Side-chain swaps in an antibody Fv against a glutaredoxin family protein

The target is a glutaredoxin family protein from Desulfocapsaceae, or possibly one domain of it: MKITLYKSALCPRCHFARKSLNELLADRDDIELEVVDILTSPARTLRDGVKLIPAIKAGDKKLSGVYLNKNDIAIFLEDAARG

The starting Fv, numbered sequentially along each chain (H: heavy, L: light, no prefix for the target): VH: EVKLHQSGAELVNPGASVKISCKAPGYTFNQSGMEWVKQRPGHGLEWIGEIFPSNDDTNYNEKFKDKATFTADTSSNTAYMQLSSLTSDDSAVYYCAKLGLGYWGQGTTVTVSS VL: DIELTQSPSSMYASLGERVTITCKASQDIDILVNWFQQKPGKSPKTLIYHADKLMDGVPSRFSGSGSGQDYSLIISSLEFEDMGIYYCLQQYALPWTFGGGTKLELK

In silico complex, binder last:
Amino acid sequence: MKITLYKSALCPRCHFARKSLNELLADRDDIELEVVDILTSPARTLRDGVKLIPAIKAGDKKLSGVYLNKNDIAIFLEDAARG
Amino acid sequence: EVKLHQSGAELVNPGASVKISCKAPGYTFNQSGMEWVKQRPGHGLEWIGEIFPSNDDTNYNEKFKDKATFTADTSSNTAYMQLSSLTSDDSAVYYCAKLGLGYWGQGTTVTVSS
Amino acid sequence: DIELTQSPSSMYASLGERVTITCKASQDIDILVNWFQQKPGKSPKTLIYHADKLMDGVPSRFSGSGSGQDYSLIISSLEFEDMGIYYCLQQYALPWTFGGGTKLELK
């Protein structure tokens, strides 16, 4: 399963989201993480429908918000794995 | 190059209100929060708070919660800060910034007449 | 609130000198510290983000380091255009807070 994190370099909340993802994916070799910077990849970001960072995309499912805590991300990953 | 454009300097009477505007590039306006920062001699830089234009979520520094009100207009890519009940302590330069992108406005000087 | 203590509050330095400015946080802030330069009459300019990452277009004589509570901004060889006030900012916990600033003047 492929997961994409959308971020900017200086975004502090993106830092916490990436840290949570790294912890949750530490034992998951079935999940590939890709990181997209919204300033260096604006066309990709717009095409993927990302409106607020941090954002996580898995297939057609997206999770975004001002605060993405580890539990919210874990629930999203489980939902995406089932779908 | 300045990415954020602020409204011009204000000279105002005590007790009045002022509304400072900050215009951003359309692509980035909704993607991240807009921060507001106060600077006076002797007080350095103080974070007033932030607004997220995509959902109007706000966080205020407790020190400023009764002084500042944030709004955003996504149709014009413009954020606003209103300062109310102005006193001489409110005389300062006010910046908008998208700290998560490294953008700063040019600053807006507010002078409250004595 | 998280306090950031900058040292020194002001300093004089000579061209070519190595300059170190420190920022100590009242708690661990997990590298979520940024450094800004402000010249008289100008907006702050972001130099370093997340402790040690250099913004595009910032001269390589600037660097940052640190972890936990202790962070530094380093200018390896001072140039005339480096005069101004330097601030650190933490973005680990609300409210965001700035250090008190360090005024850097030519000796």

Every structure and binding effect described here was computed, and none was measured.

1. Our first candidate, L:Leu32→Tyr in CDR-L1, was expected to lower affinity for the target. The leucine had rested against Pro12, His15 and Phe16 on a target helix. Tyrosine kept Pro12 and hydrogen-bonded to His15 but let go of Phe16, while L:Asp30 and L:Ile31 lost their own hold on His15. L:His50 picked up that histidine, and H:Phe52 came off Arg13. The larger ring probably unsettled a well-fitted patch, so the starting design remained the running best.

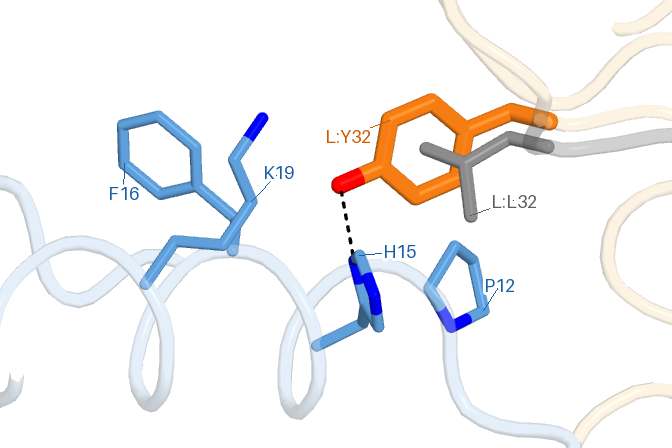
L:Leu32→Tyr beside target Pro12, His15, Phe16 and Lys19, with the old side chain gray, the new one orange and the target's residues blue. In every panel, a dashed line is a polar contact in that particular model; some don't hold up in repeat predictions, and the text doesn't count them.

2. Here H:Tyr27→Phe, in CDR-H1, kept predicted binding steady. Removing the hydroxyl cost a hydrogen bond to the backbone of Ile38. The ring still lay on Pro42 and Leu46, however, and now also met Ile38 and Thr45. Ring packing appeared to matter more than the hydrogen bond, and the tyrosine stayed.

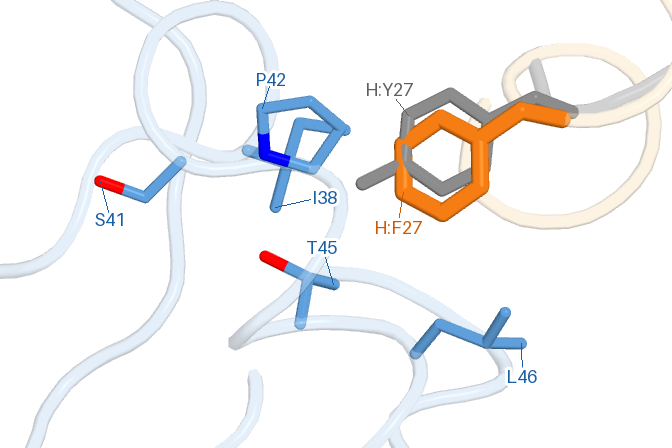
H:Tyr27→Phe with target Ile38, Ser41, Pro42, Thr45 and Leu46.

3. Candidate H:Leu101→Lys, in CDR-H3, came out as strongly affinity-lowering in the prediction. The leucine had made a hydrophobic contact with Leu39 in a target loop. With lysine, the complex could not be modelled reliably, so we had no new contacts to read. A charge beside that greasy side chain may have been costly, and the swap was dropped.

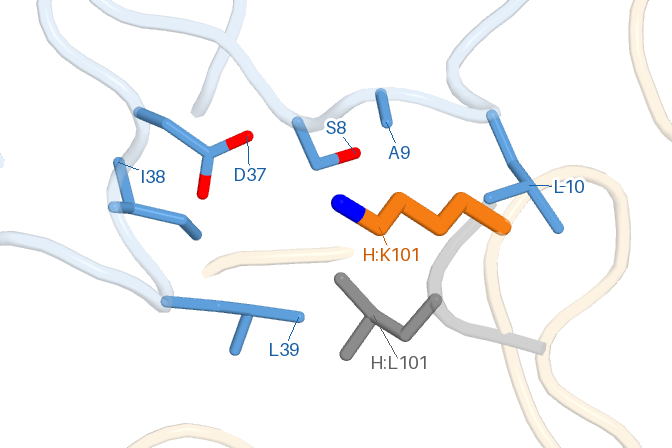
H:Leu101→Lys laid onto the earlier design's pose, near target Ser8, Ala9, Leu10, Asp37, Ile38 and Leu39.

4. The computed effect of H:Leu101→Asp on binding was detrimental. Aspartate still touched Leu39 and added a hydrogen bond to Ser8, and H:Gly100 gained a backbone hydrogen bond with Leu10, although H:Tyr27 lost its bond to Ile38. The new polar contacts evidently did not pay for the change. With both charges faring worse than leucine, we could infer a preference for a nonpolar side chain here, and leucine was retained.

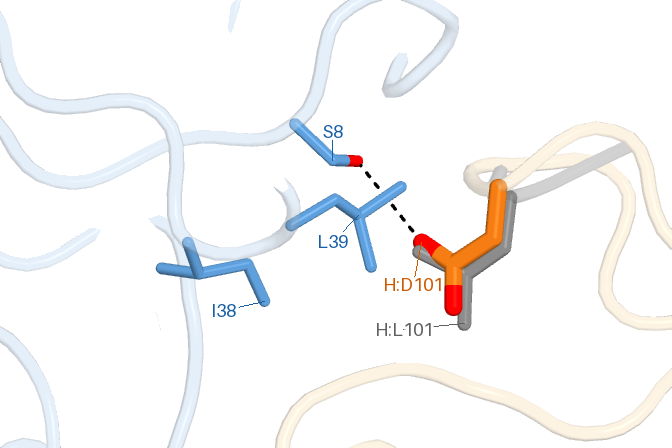
H:Leu101→Asp with target Ser8, Ile38 and Leu39.

5. One position earlier in that loop, H:Gly100→Asp was expected to raise affinity. Glycine had offered only a backbone hydrogen bond to Ser8. Aspartate preserved it and brought a side chain against Cys11, though L:Trp96 lost contact with Arg13. It probably filled space that glycine had left empty, and this candidate became the running best.

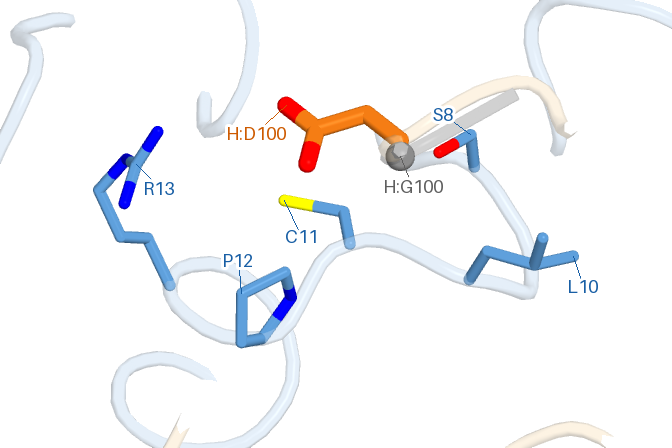
H:Gly100→Asp with target Ser8, Leu10, Cys11, Pro12 and Arg13.

6. In CDR-L3, L:Leu94→Phe lowered predicted binding. The leucine had only grazed Tyr67, and phenylalanine found no lasting partner on the target. Elsewhere, H:Tyr27 lost a contact with Thr45. These small changes did not really explain the decline, and we did not keep the swap.

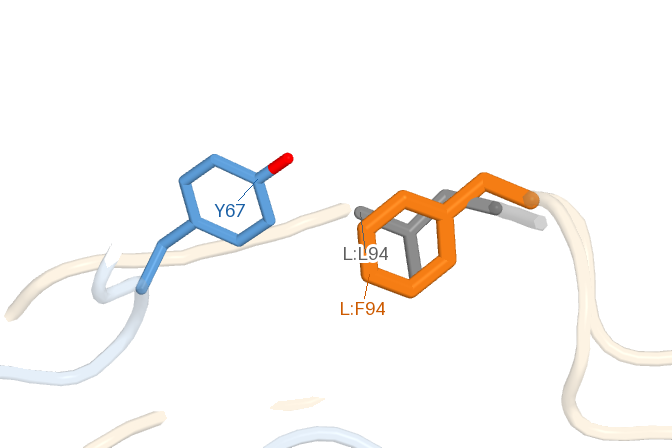
L:Leu94→Phe near target Tyr67.

7. Candidate H:Tyr103→Arg was predicted to be affinity-preserving. At this end of CDR-H3, tyrosine and arginine alike only brushed Leu39. The position seemed too peripheral for even a new charge to matter much, and the running best was unchanged.

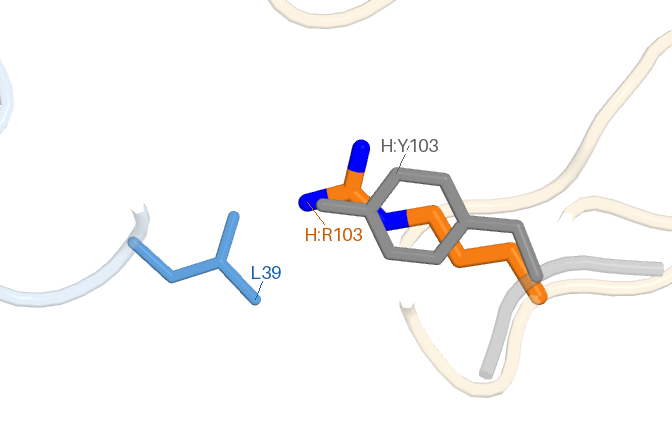
H:Tyr103→Arg near target Leu39.

8. The modelled effect of H:Ser32→Thr, in CDR-H1, was favorable. Serine had scarcely reached Leu52, whereas threonine settled against Ile53. In CDR-H2, H:Asn59 also regained a hydrogen bond to Tyr67 seen in the starting design. Threonine adds just a methyl group, which plausibly gave the hydrophobic isoleucine something to lean on. The swap joined H:Asp100 in the running best.

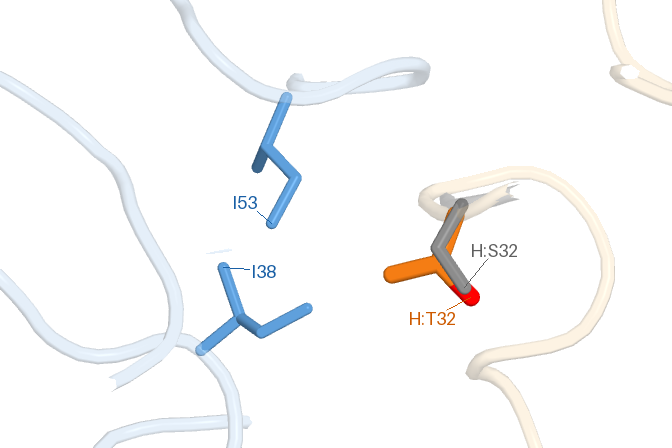
H:Ser32→Thr with target Ile38 and Ile53.

9. Also in CDR-H1, H:Thr28→Leu was expected to leave affinity intact. Threonine had been at the fringe of Leu39, and leucine reached both Ile38 and Leu39. Yet H:Leu101 lost its own contact with Leu39. One binder residue seemed simply to have taken over from another, and threonine stayed.

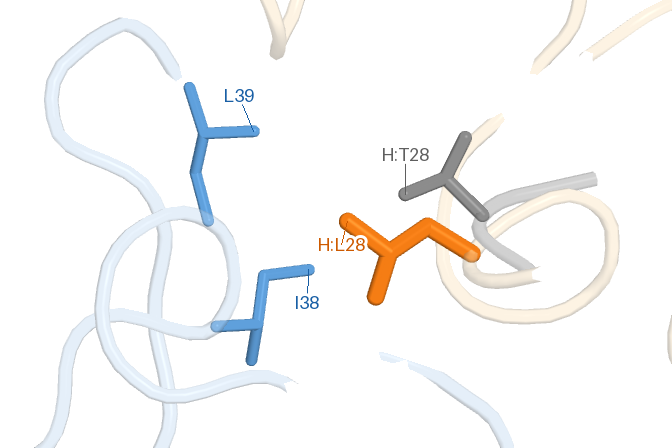
H:Thr28→Leu with target Ile38 and Leu39.

10. The reversal H:Asp100→Gly lowered computed binding. In the running best, aspartate lay against Cys11 and, in this model, also formed a salt bridge with Arg13. Glycine gave up both and kept only the backbone hydrogen bond to Ser8. That supported the value of a side chain here, and aspartate remained.

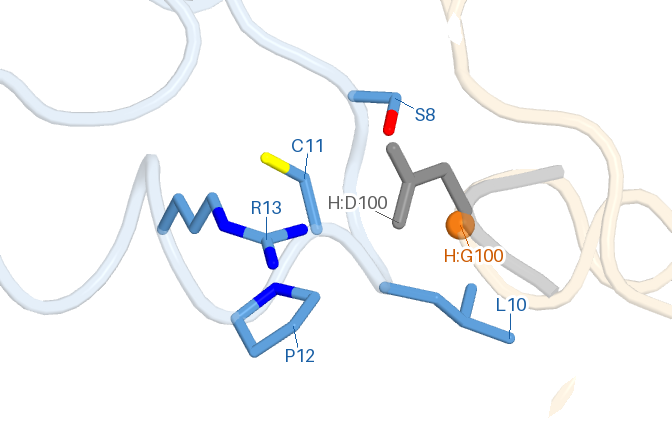
H:Asp100→Gly with target Ser8, Leu10, Cys11, Pro12 and Arg13.

11. Candidate L:His50→Ile, in CDR-L2, was predicted to be affinity-lowering. Histidine had both leaned on Leu10 and hydrogen-bonded to its backbone. Isoleucine, whose side chain cannot form such a bond, merely skimmed Ala9 and His15. The hydrogen bonds from L:Asp30 to His15 and from H:Asn59 to Tyr67 also disappeared. A flat, polar ring seemed the better match for this loop, so we kept it.

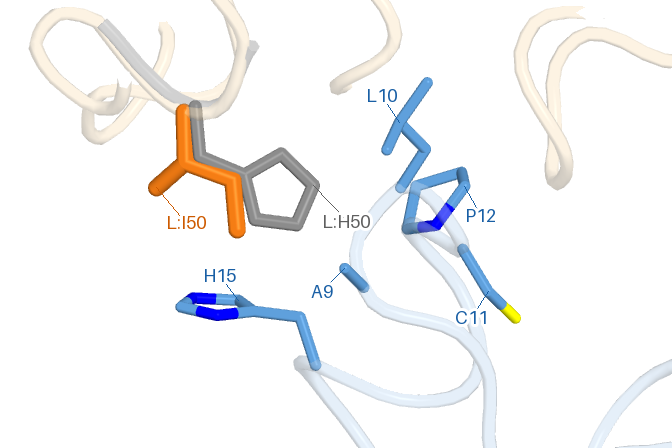
L:His50→Ile with target Ala9, Leu10, Cys11, Pro12 and His15.

12. The predicted effect of H:Tyr27→Phe, now on the updated running best, was neutral. The hydrogen bond to Ile38 went again, this time along with the Thr45 contact, while the ring held on to Pro42 and Leu46. Those were the contacts shared by both phenylalanine candidates, which suggested that they were the ring's main job. Tyrosine was carried forward.

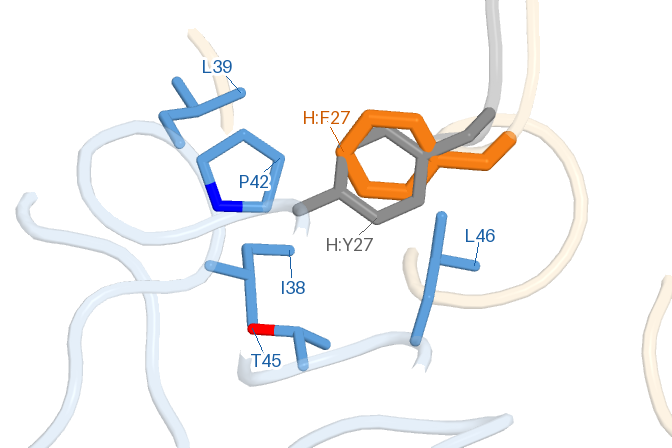
H:Tyr27→Phe with target Ile38, Leu39, Pro42, Thr45 and Leu46.

13. H:Asp100→Leu was expected to lower affinity sharply. Aspartate had engaged Ser8, Cys11 and Arg13, but the leucine candidate yielded no trustworthy arrangement of the complex. We could only suppose that a bulkier, wholly nonpolar side chain was a poor fit beside this loop and the charged arginine. The running best stood.

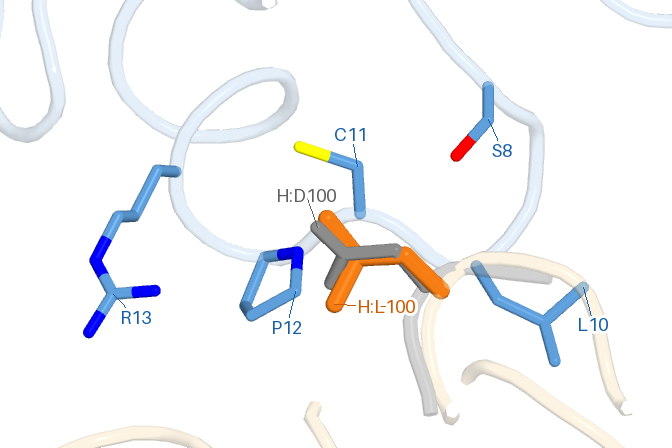
H:Asp100→Leu with target Ser8, Leu10, Cys11, Pro12 and Arg13.

14. In CDR-H2, H:Ser54→Thr kept modelled binding steady. Serine had made only glancing contact with Lys51 and Leu52. Threonine hydrogen-bonded to the backbone of Lys51, and H:Glu50 gained a hydrogen bond to Tyr67. Such bonds at the edge of an interface may do little more than replace bonds to water, and the swap was not adopted.

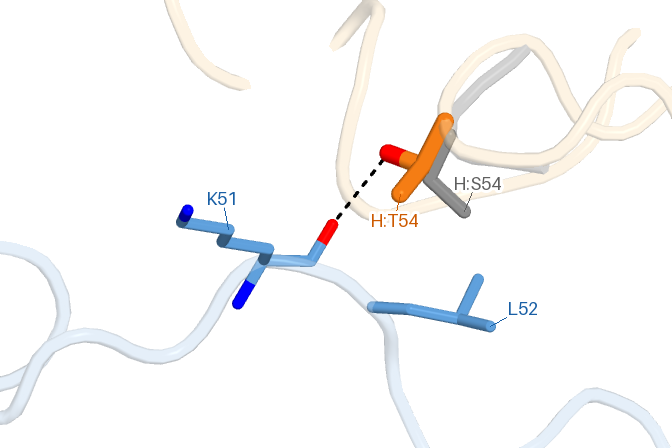
H:Ser54→Thr with target Lys51 and Leu52.

15. Candidate H:Gln31→Leu, in CDR-H1, was computed to be affinity-enhancing. Glutamine had lain against Ile38 and Lys51 and hydrogen-bonded to the backbone of Val50. Leucine traded that bond for nonpolar contact with Val50, keeping the other packing and the backbone-to-backbone hydrogen bond with Ile53. Isoleucine, valine and the aliphatic stem of a lysine make a largely hydrophobic surface, which probably suited leucine better than an amide. This became the running best.

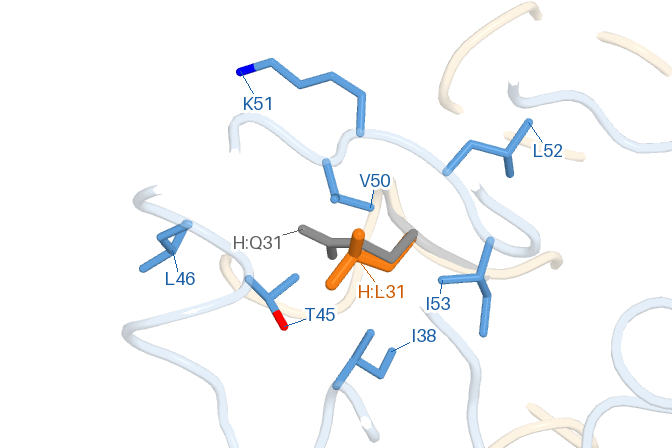
H:Gln31→Leu with target Ile38, Thr45, Leu46, Val50, Lys51, Leu52 and Ile53.

16. The effect of H:Asp100→Ser on predicted binding was neutral. Serine reproduced both the backbone hydrogen bond to Ser8 and the contact with Cys11, and aspartate itself showed no salt bridge to Arg13 in this running best. The negative charge therefore looked dispensable. Taken with glycine and leucine, the result pointed to a small polar side chain against Cys11. Aspartate stayed in place.

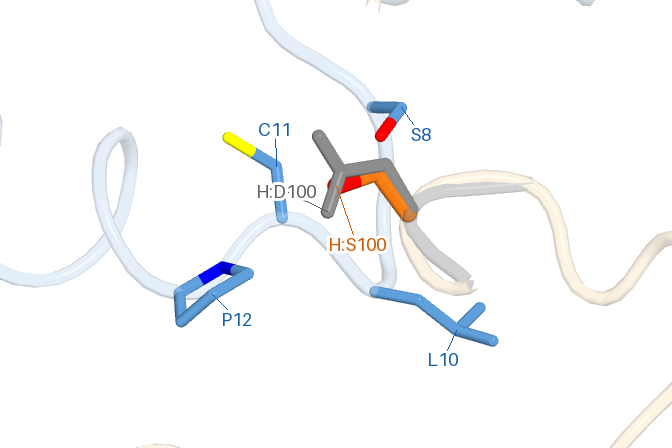
H:Asp100→Ser with target Ser8, Leu10, Cys11 and Pro12.

The best design overall carried H:Gln31→Leu + H:Ser32→Thr + H:Gly100→Asp. It was predicted to bind far better than the start, with a confidently modelled interface.

Its sequence was: VH: EVKLHQSGAELVNPGASVKISCKAPGYTFNLTGMEWVKQRPGHGLEWIGEIFPSNDDTNYNEKFKDKATFTADTSSNTAYMQLSSLTSDDSAVYYCAKLDLGYWGQGTTVTVSS VL: DIELTQSPSSMYASLGERVTITCKASQDIDILVNWFQQKPGKSPKTLIYHADKLMDGVPSRFSGSGSGQDYSLIISSLEFEDMGIYYCLQQYALPWTFGGGTKLELK

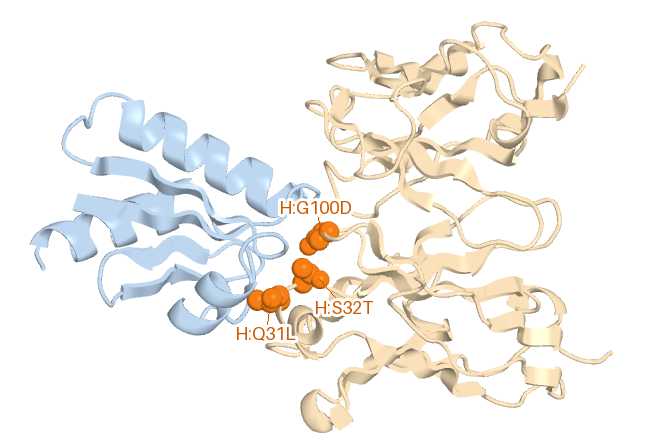
The whole final complex, with the target pale blue, the binder pale orange and the side chains that differ from the start shown as orange spheres.

So what did this target want from a binder? Along Ile38, Leu39, the Pro42 to Leu46 helix and the Val50 to Ile53 loop, the predictions favored well-placed nonpolar surface: an aromatic ring at H:27, with or without its hydroxyl, leucine at H:31, threonine at H:32 and leucine at H:101. Beside Ser8 and Cys11, they favored a small polar residue at H:100, either aspartate or serine.

On the light chain, they favored keeping L:His50 against Leu10 and L:Leu32 against Pro12, His15 and Phe16. The final model also had L:Asp30 paired with His15 and Lys19, L:Tyr92 on Phe16, H:Phe52 on Arg13 and Val66, and H:Asn59 bonded to Tyr67, although no swap tested those positions directly.

The predictions argued against either charge at H:101, glycine or leucine at H:100, isoleucine at L:50, and the larger aromatic rings tried at L:32 and L:94. Extra hydrogen bonds alone were no guarantee of improvement, and the predicted gains came from modest changes that added packing while sparing the existing backbone-to-backbone and Ser8 hydrogen bonds.